User: The target is an EthD domain-containing protein from Actinomycetes: MNALSDRALVFALADATELVDPELCSELRQAGATTLQVNVCDVAVRAGFRLATLEPPVDAVVTMTGEVDVERAREVLAARSRVHGAWWTEVEVPLEPAETPQGQRLEALAQVALLRRPGAMDEEQWLHVWKAEHTPVALETQASTGYVQHRVLEPALPGSPEIAAVVEEHFPVEAVSDPHAFYGSGGDQDELDRRMTTMVASVQRFGADKDLDVVPTSRYRWVFPSPDELTSRP

The starting design is a 71-residue minibinder: MRITATAKSALFLVAGSPGASAARREEFERRLAELEGVGPVSLEGDLGDPRQPVESIVERVIELLAEKARR

Co-folded model of the target and the binder:
């Protein structure tokens, strides 16, 4: 996908059911999606640590690219979930995720965080600390195998909560329950303590230690044929 | 803020407990191992609040897991 706009459409969902489903894929493709990603807190990852500010708690995140009819996408998702909101985002990828066959679960913990900008920080300051200062720290102190950053540009639906970022990081699947696998500390408790202390100090600098949602997810992804190909079929 | 954990994921709280001795962390790990398969449980807390020590959150998580195991 050429990302000339660098935009994605992100939905945060609760009480979600049956999101990894061919019918859902078909309906979202018809709404204009050219790529679809589903992050769902399923049995493979549900033992993972969770934080929730939104009620009911977020248990799925759906991300699309393409000329998506937002209201149509909302209707499709609302049949299977409670939609908390949707945002248009600008995407950066500090660490490219592993490729997976379409519709297959990524063999990883895909941790998703919804972040808010603290009222005391203006946007320029917050972006600088997050992108220029925190991002290298996160990569150096965690065993990340993928890292995707969504900067929220604007809400895509009325009433969407005020969210400033959606962040996705991938870890070995053992990281669901093993801090050494999450932080990459190799069983060395002193190194784990050092990495964790460093990471906590780093997130505190831009308010990512509070007022956030954190959801462990399994990640699935599809790339659809273009709308021209779809409409040219008999 | 709602914190949700199982016996397994509570290990993240134990591993990162500032000020906890190695013996204290090992005690928490033993108690959590006895609760394997129990959870999830939820509580209100704020991991970023220095007035709410992580050890007290861990104790509360273990207490809730033990209560759930008795059901």
């Amino acid at each position: 996908m050429n990302a000339l706009s660098d935009r994605a459409l992100v939905f945060a969902l609760a009480d979600a059911t049956e999101l990894v489903d061919p019918e859902l894929c078909s309906e979202l493709r018809q709404a204009g999606a050219t790529t679809l990603q589903v992050n769902v807190c399923d049995v493979a990852v549900r033992a993972g640590f969770r934080l929730a500010t939104l009620e009911p708690p977020v248990d799925a995140v759906v991300t699309m690219t393409g000329e998506v009819d937002v209201e149509r996408a909302r209707e499709v998702l609302a049949a299977r979930s409670r939609v908390h909101g949707a945002w248009w985002t600008e995407v950066e990828v500090p660490l490219e995720p592993a490729e997976t066959p379409q519709g297959q679960r990524l063999e990883a913990l895909a941790q998703v965080a919804l972040l808010r900008r603290p009222g005391a920080m203006d946007e320029e300051q917050w972006l600088h600390v997050w992108k220029a200062e925190h991002t290298p720290v996160a990569l150096e102190t965690q065993a990340s195998t993928g890292y995707v950053q969504h900067r929220v540009l604007e809400p895509a639906l009325p009433g969407s909560p005020e969210i400033a970022a959606v962040v996705e990081e991938h870890f070995p699947v053992e990281a669901v329950s093993d801090p050494h696998a999450f932080y990459g500390s190799g069983g060395d408790q002193d190194e784990l303590d050092r990495r964790m202390t460093t990471m906590v100090a780093s997130v505190q600098r831009f308010g990512a230690d509070k007022d956030l949602d954190v959801v462990p997810t399994s990640r699935y992804r599809w790339v659809f044929p273009s709308p021209d190909e779809l409409t040219s079929r008999p | 803020m709602r914190i949700t954990a199982t016996a397994k994921s509570a290990l993240f709280l134990v591993a990162g407990s500032p000020g906890a001795s190695a013996a204290r962390r090992e005690e928490f790990e033993r108690r959590l191992a006895e609760l394997e398969g129990v959870g999830p449980v939820s509580l209100e807390g704020d991991l970023g609040d220095p007035r709410q020590p992580v050890e007290s959150i861990v104790e509360r998580v273990i207490e809730l897991l033990a209560e759930k195991a008795r059901r």

Where does it sit?

Expert: Its first strand pairs with target R50 and A52, while its first helix lies against target F49 and the patch around P179. Its second helix reaches target D193. All structures and binding outcomes here are predicted rather than measured.

User: Call the best design so far the reference. Would the binder bind better or worse after T6->I?

Expert: Far worse, the predictions say. Binder T6, in a loop, packs against target A47 and hydrogen-bonds to its backbone. With isoleucine, no reliable pose emerges, plausibly because the hydroxyl is gone.

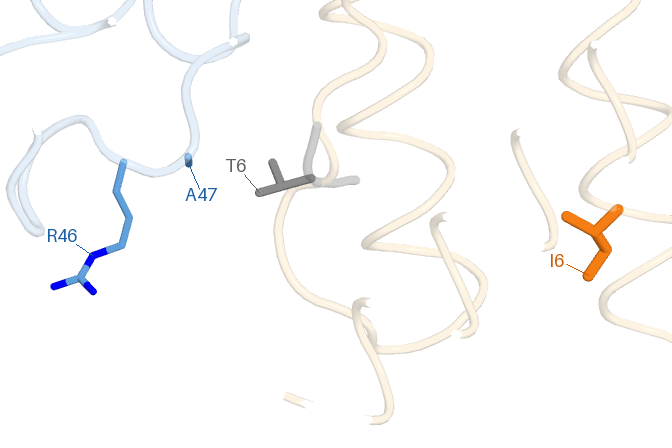
T6->I overlaid on the reference pose near target R46 and A47, with the old side chain gray, the new orange and target residues blue. The close-ups each come from a single predicted structure, whose polar contacts are dashed; some don't hold up in repeat predictions, and the text doesn't count them.

User: Tag the R2->V variant as a predicted gain, loss or tie.

Expert: A large loss. Binder R2, on the first strand, forms a salt bridge with target E55 and touches P57. Valine keeps only the backbone hydrogen bond to target A52, suggesting that strand pairing cannot replace arginine's charge and reach.

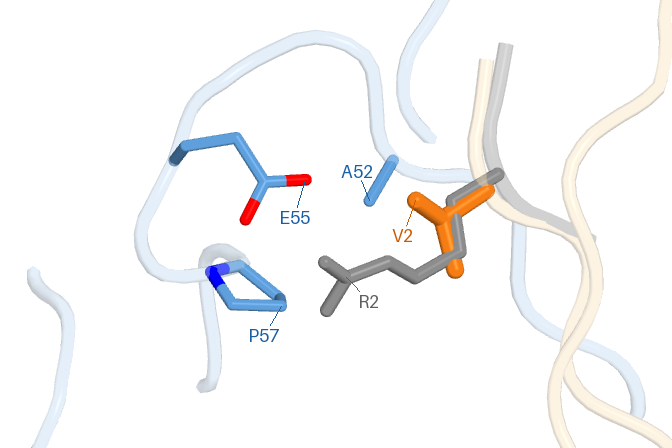
R2->V with target A52, E55 and P57.

User: Does F12->P leave the target more firmly bound than the reference does?

Expert: No, far less firmly, as modelled. Binder F12, in the first helix, rests against target S177, D178, P179 and F182. The variant cannot be placed with confidence. Proline removes the ring and may disrupt the helix, and either could be responsible.

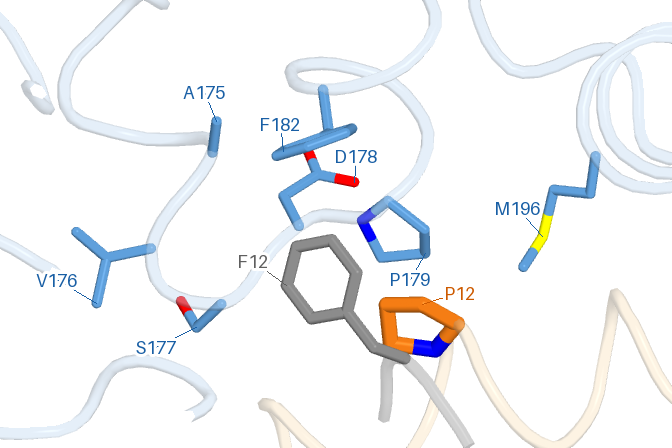
F12->P with target residues including S177, D178, P179 and F182.

User: Does L43->V sacrifice binding strength?

Expert: No, predicted strength improves, and this variant becomes the reference. Neither side chain, on the binder's second strand, touches the target steadily, so the contacts do not explain the gain.

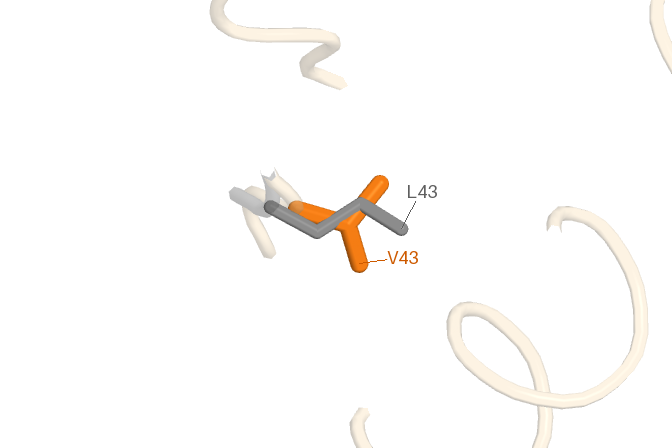
L43->V, with no target residue close enough to draw.

User: How would binding shift with S9->D?

Expert: It is expected to weaken. Binder S9, in the first helix, hydrogen-bonds to the backbone of target A47 and touches target G48 and F49. Aspartate retains only F49, and the pose shifts: binder T6 loses target A47 and binder I3 loses target F49, although binder T4, A5 and K8 gain contacts. A carboxylate probably cannot replace serine as a hydrogen-bond donor.

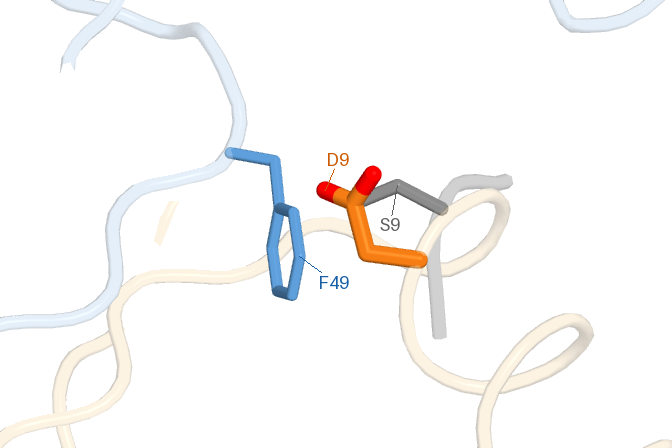
S9->D beside target F49, with the old binder overlaid on the new pose.

User: With L43->V in place, does T6->I do anything to binding?

Expert: Yes, it greatly weakens predicted binding. Again the loop's hold on target A47 gives way to an uncertain pose, consistent with a need for threonine's hydroxyl.

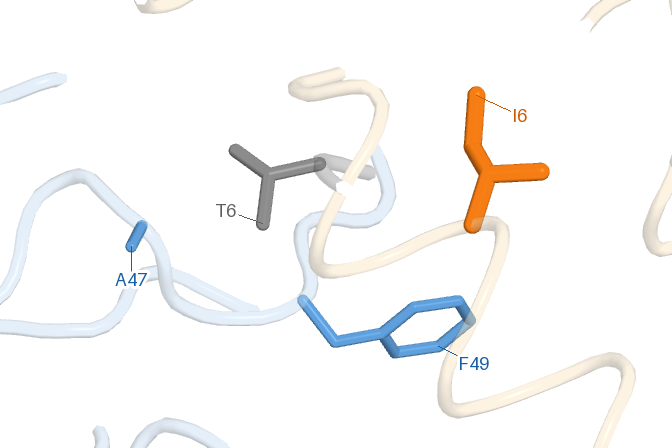
T6->I overlaid on the reference pose near target A47 and F49.

User: Is binding better or worse after G16->M?

Expert: Neither, it is predicted to be similar, so the reference stays. Binder G16, in the first helix, only grazes target M196, whereas methionine packs against it. Binder L47 also gains target L51, but binder A15 loses target P179, so the changes may cancel.

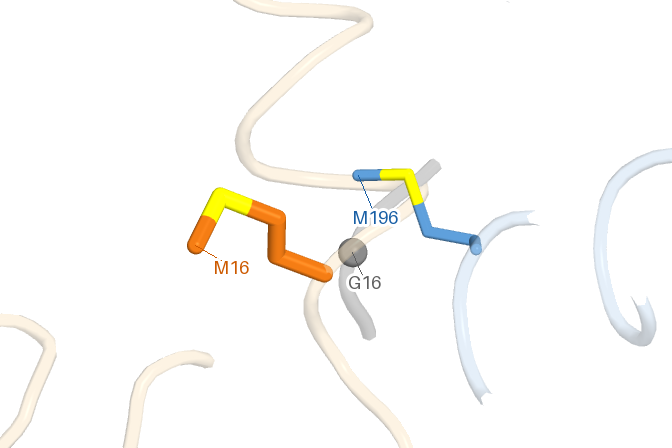
G16->M with target M196.

User: How would you tag T4->Q: better, worse or tie?

Expert: Far worse, by prediction. Binder T4 pairs backbone to backbone with target R50. Glutamine keeps that bond and adds packing and another hydrogen bond to R50, so the contacts do not explain the loss. Perhaps beta-branched threonine supports the strand better.

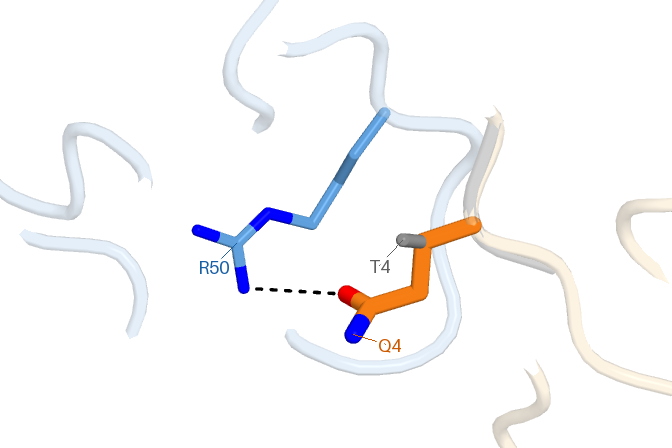
T4->Q with target R50.

User: I'm curious whether I3->M holds the target more firmly.

Expert: No, much less firmly in the prediction. Binder I3, on the first strand, nestles against target F49 and L51, and the variant has no dependable pose. Methionine is also hydrophobic, so isoleucine's shape or strand preference may matter.

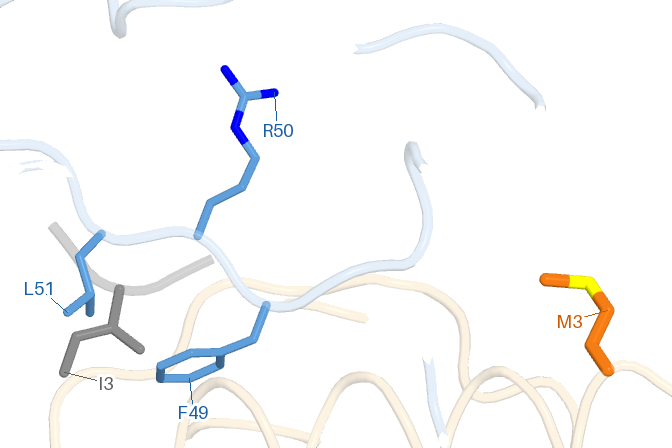
I3->M overlaid on the reference pose near target F49, R50 and L51.

User: Does T4->Y cost binding strength?

Expert: Yes, computed strength drops. Tyrosine keeps the backbone bond to target R50 and adds packing against R50, A52 and P57, while binder L11 loses target P179. As with glutamine, extra contact may not make up for losing threonine's branching.

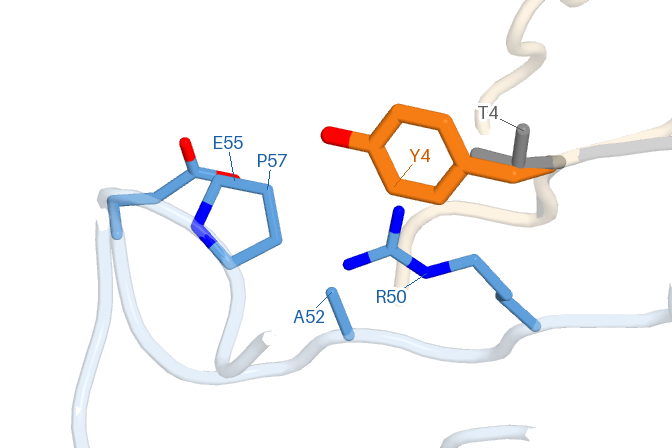
T4->Y with target R50, A52, E55 and P57.

User: What happens to binding if the binder takes on R2->H?

Expert: It is predicted to weaken. The backbone bond to target A52 survives, but the contacts with E55 and P57 disappear. Histidine, shorter and mostly neutral, is probably a poor partner for the glutamate.

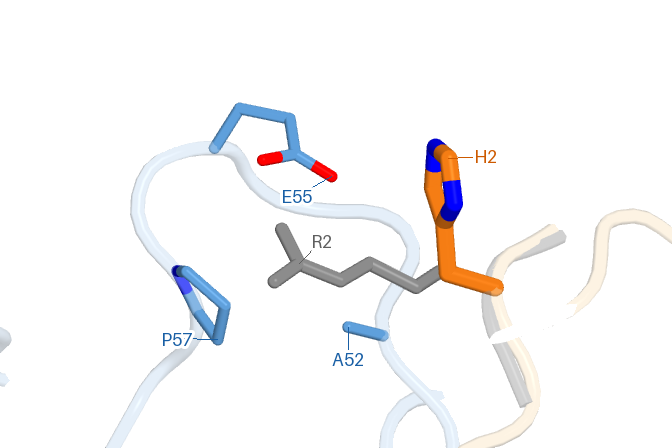
R2->H with target A52, E55 and P57.

User: Does P18->L affect binding at all?

Expert: Yes, it strengthens predicted binding, and joins L43->V in the reference. Binder P18, in a loop, has no lasting target contact, whereas leucine reaches M196, T197 and V200 on a target helix. Covering this largely nonpolar patch likely helps. Binder L47 also gains target L51, and binder G48 forms a backbone hydrogen bond with target D209.

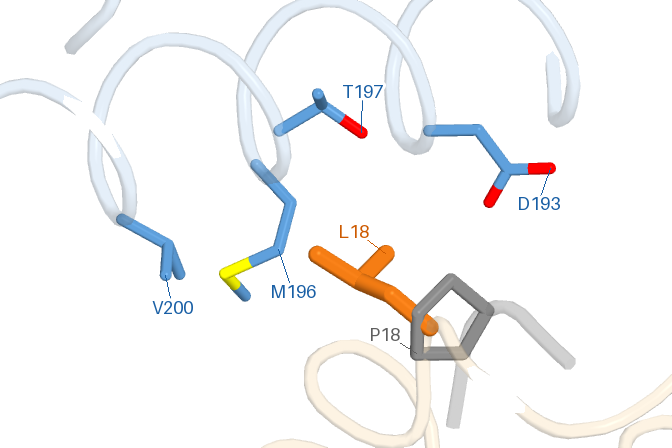
P18->L with target D193, M196, T197 and V200.

User: Would L13->A bind better or worse?

Expert: Far worse, as computed. Binder L13, in the first helix, leans on target F49. Alanine is probably too short to reach the ring, and no trustworthy pose results.

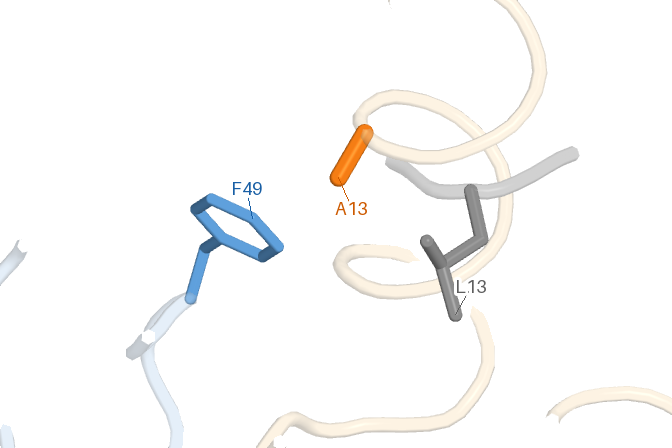
L13->A with target F49.

User: Better, worse or tie for L47->F?

Expert: Worse, by a wide predicted margin. Binder L47, in a loop, fits against target F49 and L51. With phenylalanine the placement becomes uncertain, perhaps because its rigid ring crowds that space.

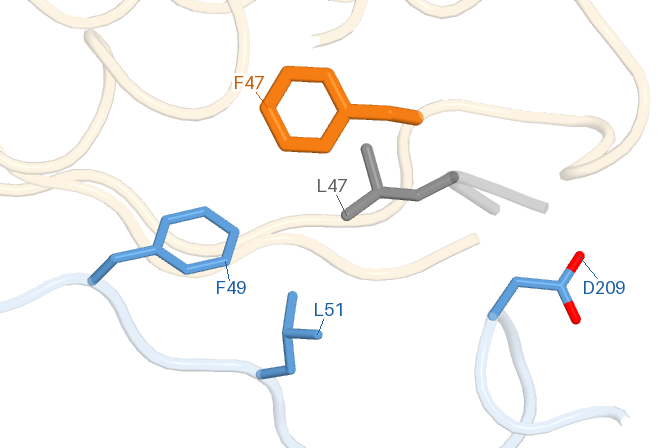
L47->F overlaid on the reference pose near target F49, L51 and D209.

User: Is the target held more firmly with K8->P?

Expert: No, about as firmly in the prediction, so the edit is not kept. Both lysine and proline touch target S177. The charge seems dispensable, and proline may be tolerated this near the start of the binder's first helix.

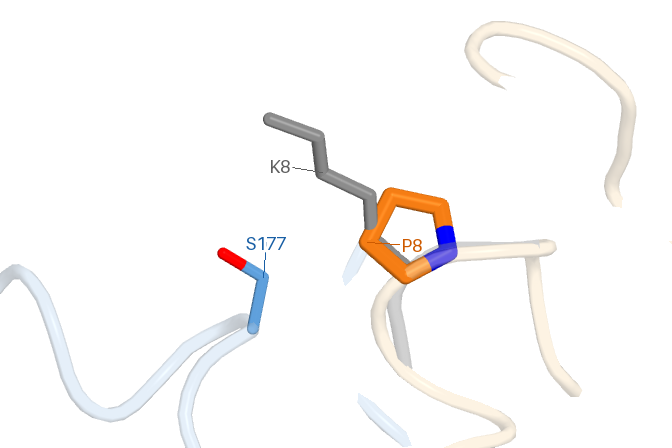
K8->P with target S177.

User: How would R25->M shift binding?

Expert: It is expected to weaken sharply. Binder R25, in the second helix, forms a salt bridge with target D193, while uncharged methionine merely brushes Q189 and D193. Binder F12 also loses target D178, and binder L18 loses target M196, suggesting that the bridge steadies nearby packing.

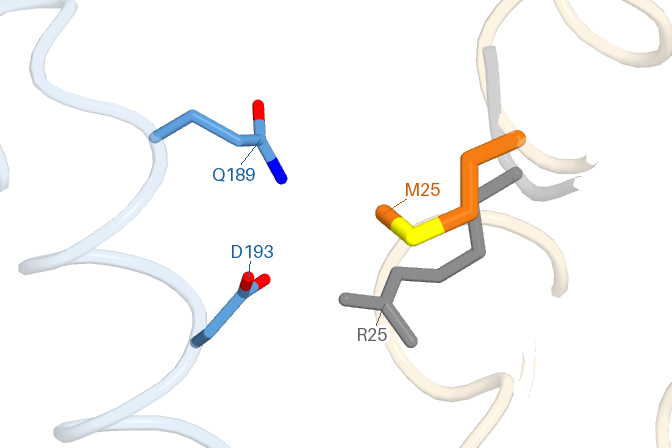
R25->M with target Q189 and D193.

User: Does L13->T give up binding strength?

Expert: Yes, a great deal, as modelled. Leucine's packing against target F49 gives way to an unreliable pose. Threonine, like alanine, probably lacks the nonpolar reach.

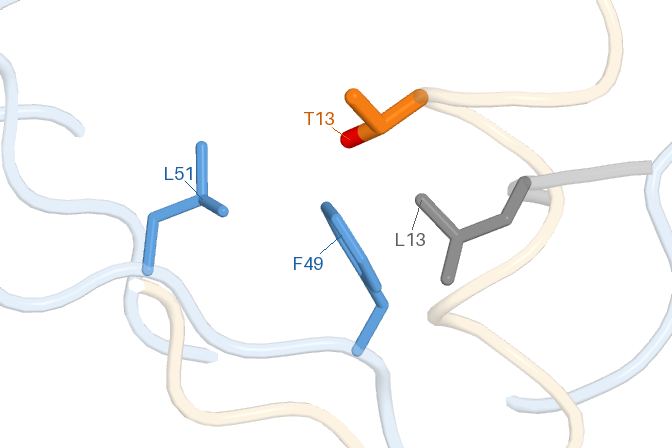
L13->T overlaid on the reference pose near target F49 and L51.

User: Does D46->A make any difference to binding?

Expert: Yes, predicted binding is far weaker, with no convincing pose. Binder D46, in a loop, only skims target K210, so direct contact explains little. It might shape the loop or attract that lysine from a distance.

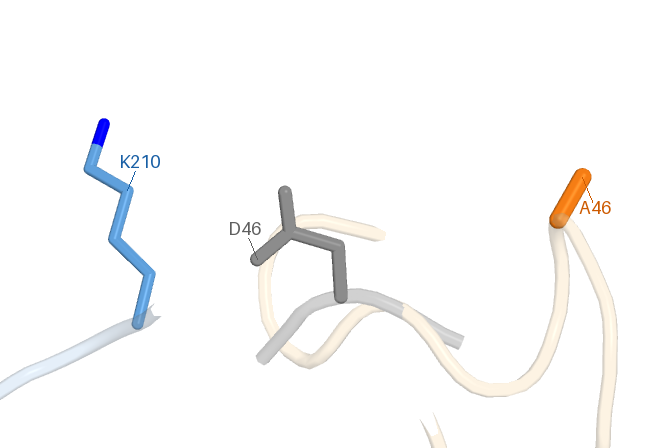
D46->A overlaid on the reference pose near target K210.

User: Which design is best overall?

Expert: The one carrying P18->L/L43->V, predicted to be far better than the start, with a confidently modelled interface: MRITATAKSALFLVAGSLGASAARREEFERRLAELEGVGPVSVEGDLGDPRQPVESIVERVIELLAEKARR

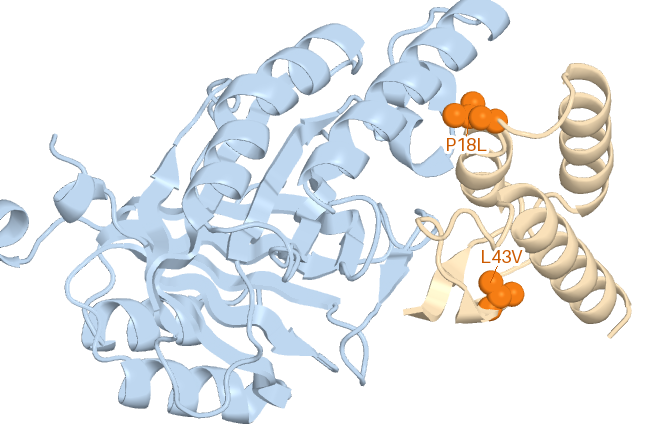
The final complex, with the target pale blue, the binder pale orange and the P18->L/L43->V side chains as orange spheres.

User: What does this target want from a binder?

Expert: The predictions favor a strand paired with target R50 and A52, and branched aliphatic side chains at binder I3, L13 and L47 around target F49. Binder F12 supplies an aromatic ring near target P179 and F182, and binder L18 extends the nonpolar contact to target M196, T197 and V200.

They also favor small hydroxyl side chains at binder T6 and S9 for the backbone of target A47, and arginines at binder R2 and R25 for target E55 and D193. Binder T4, V43 and D46 are preferred for less clear reasons, while K8->P and G16->M are tolerated.

They argue against removing those hydroxyls or salt bridges and, within the binder, against shrinking L13, enlarging L47, putting proline at F12 or trading the first strand's beta-branched residues for longer ones, even when that adds contacts.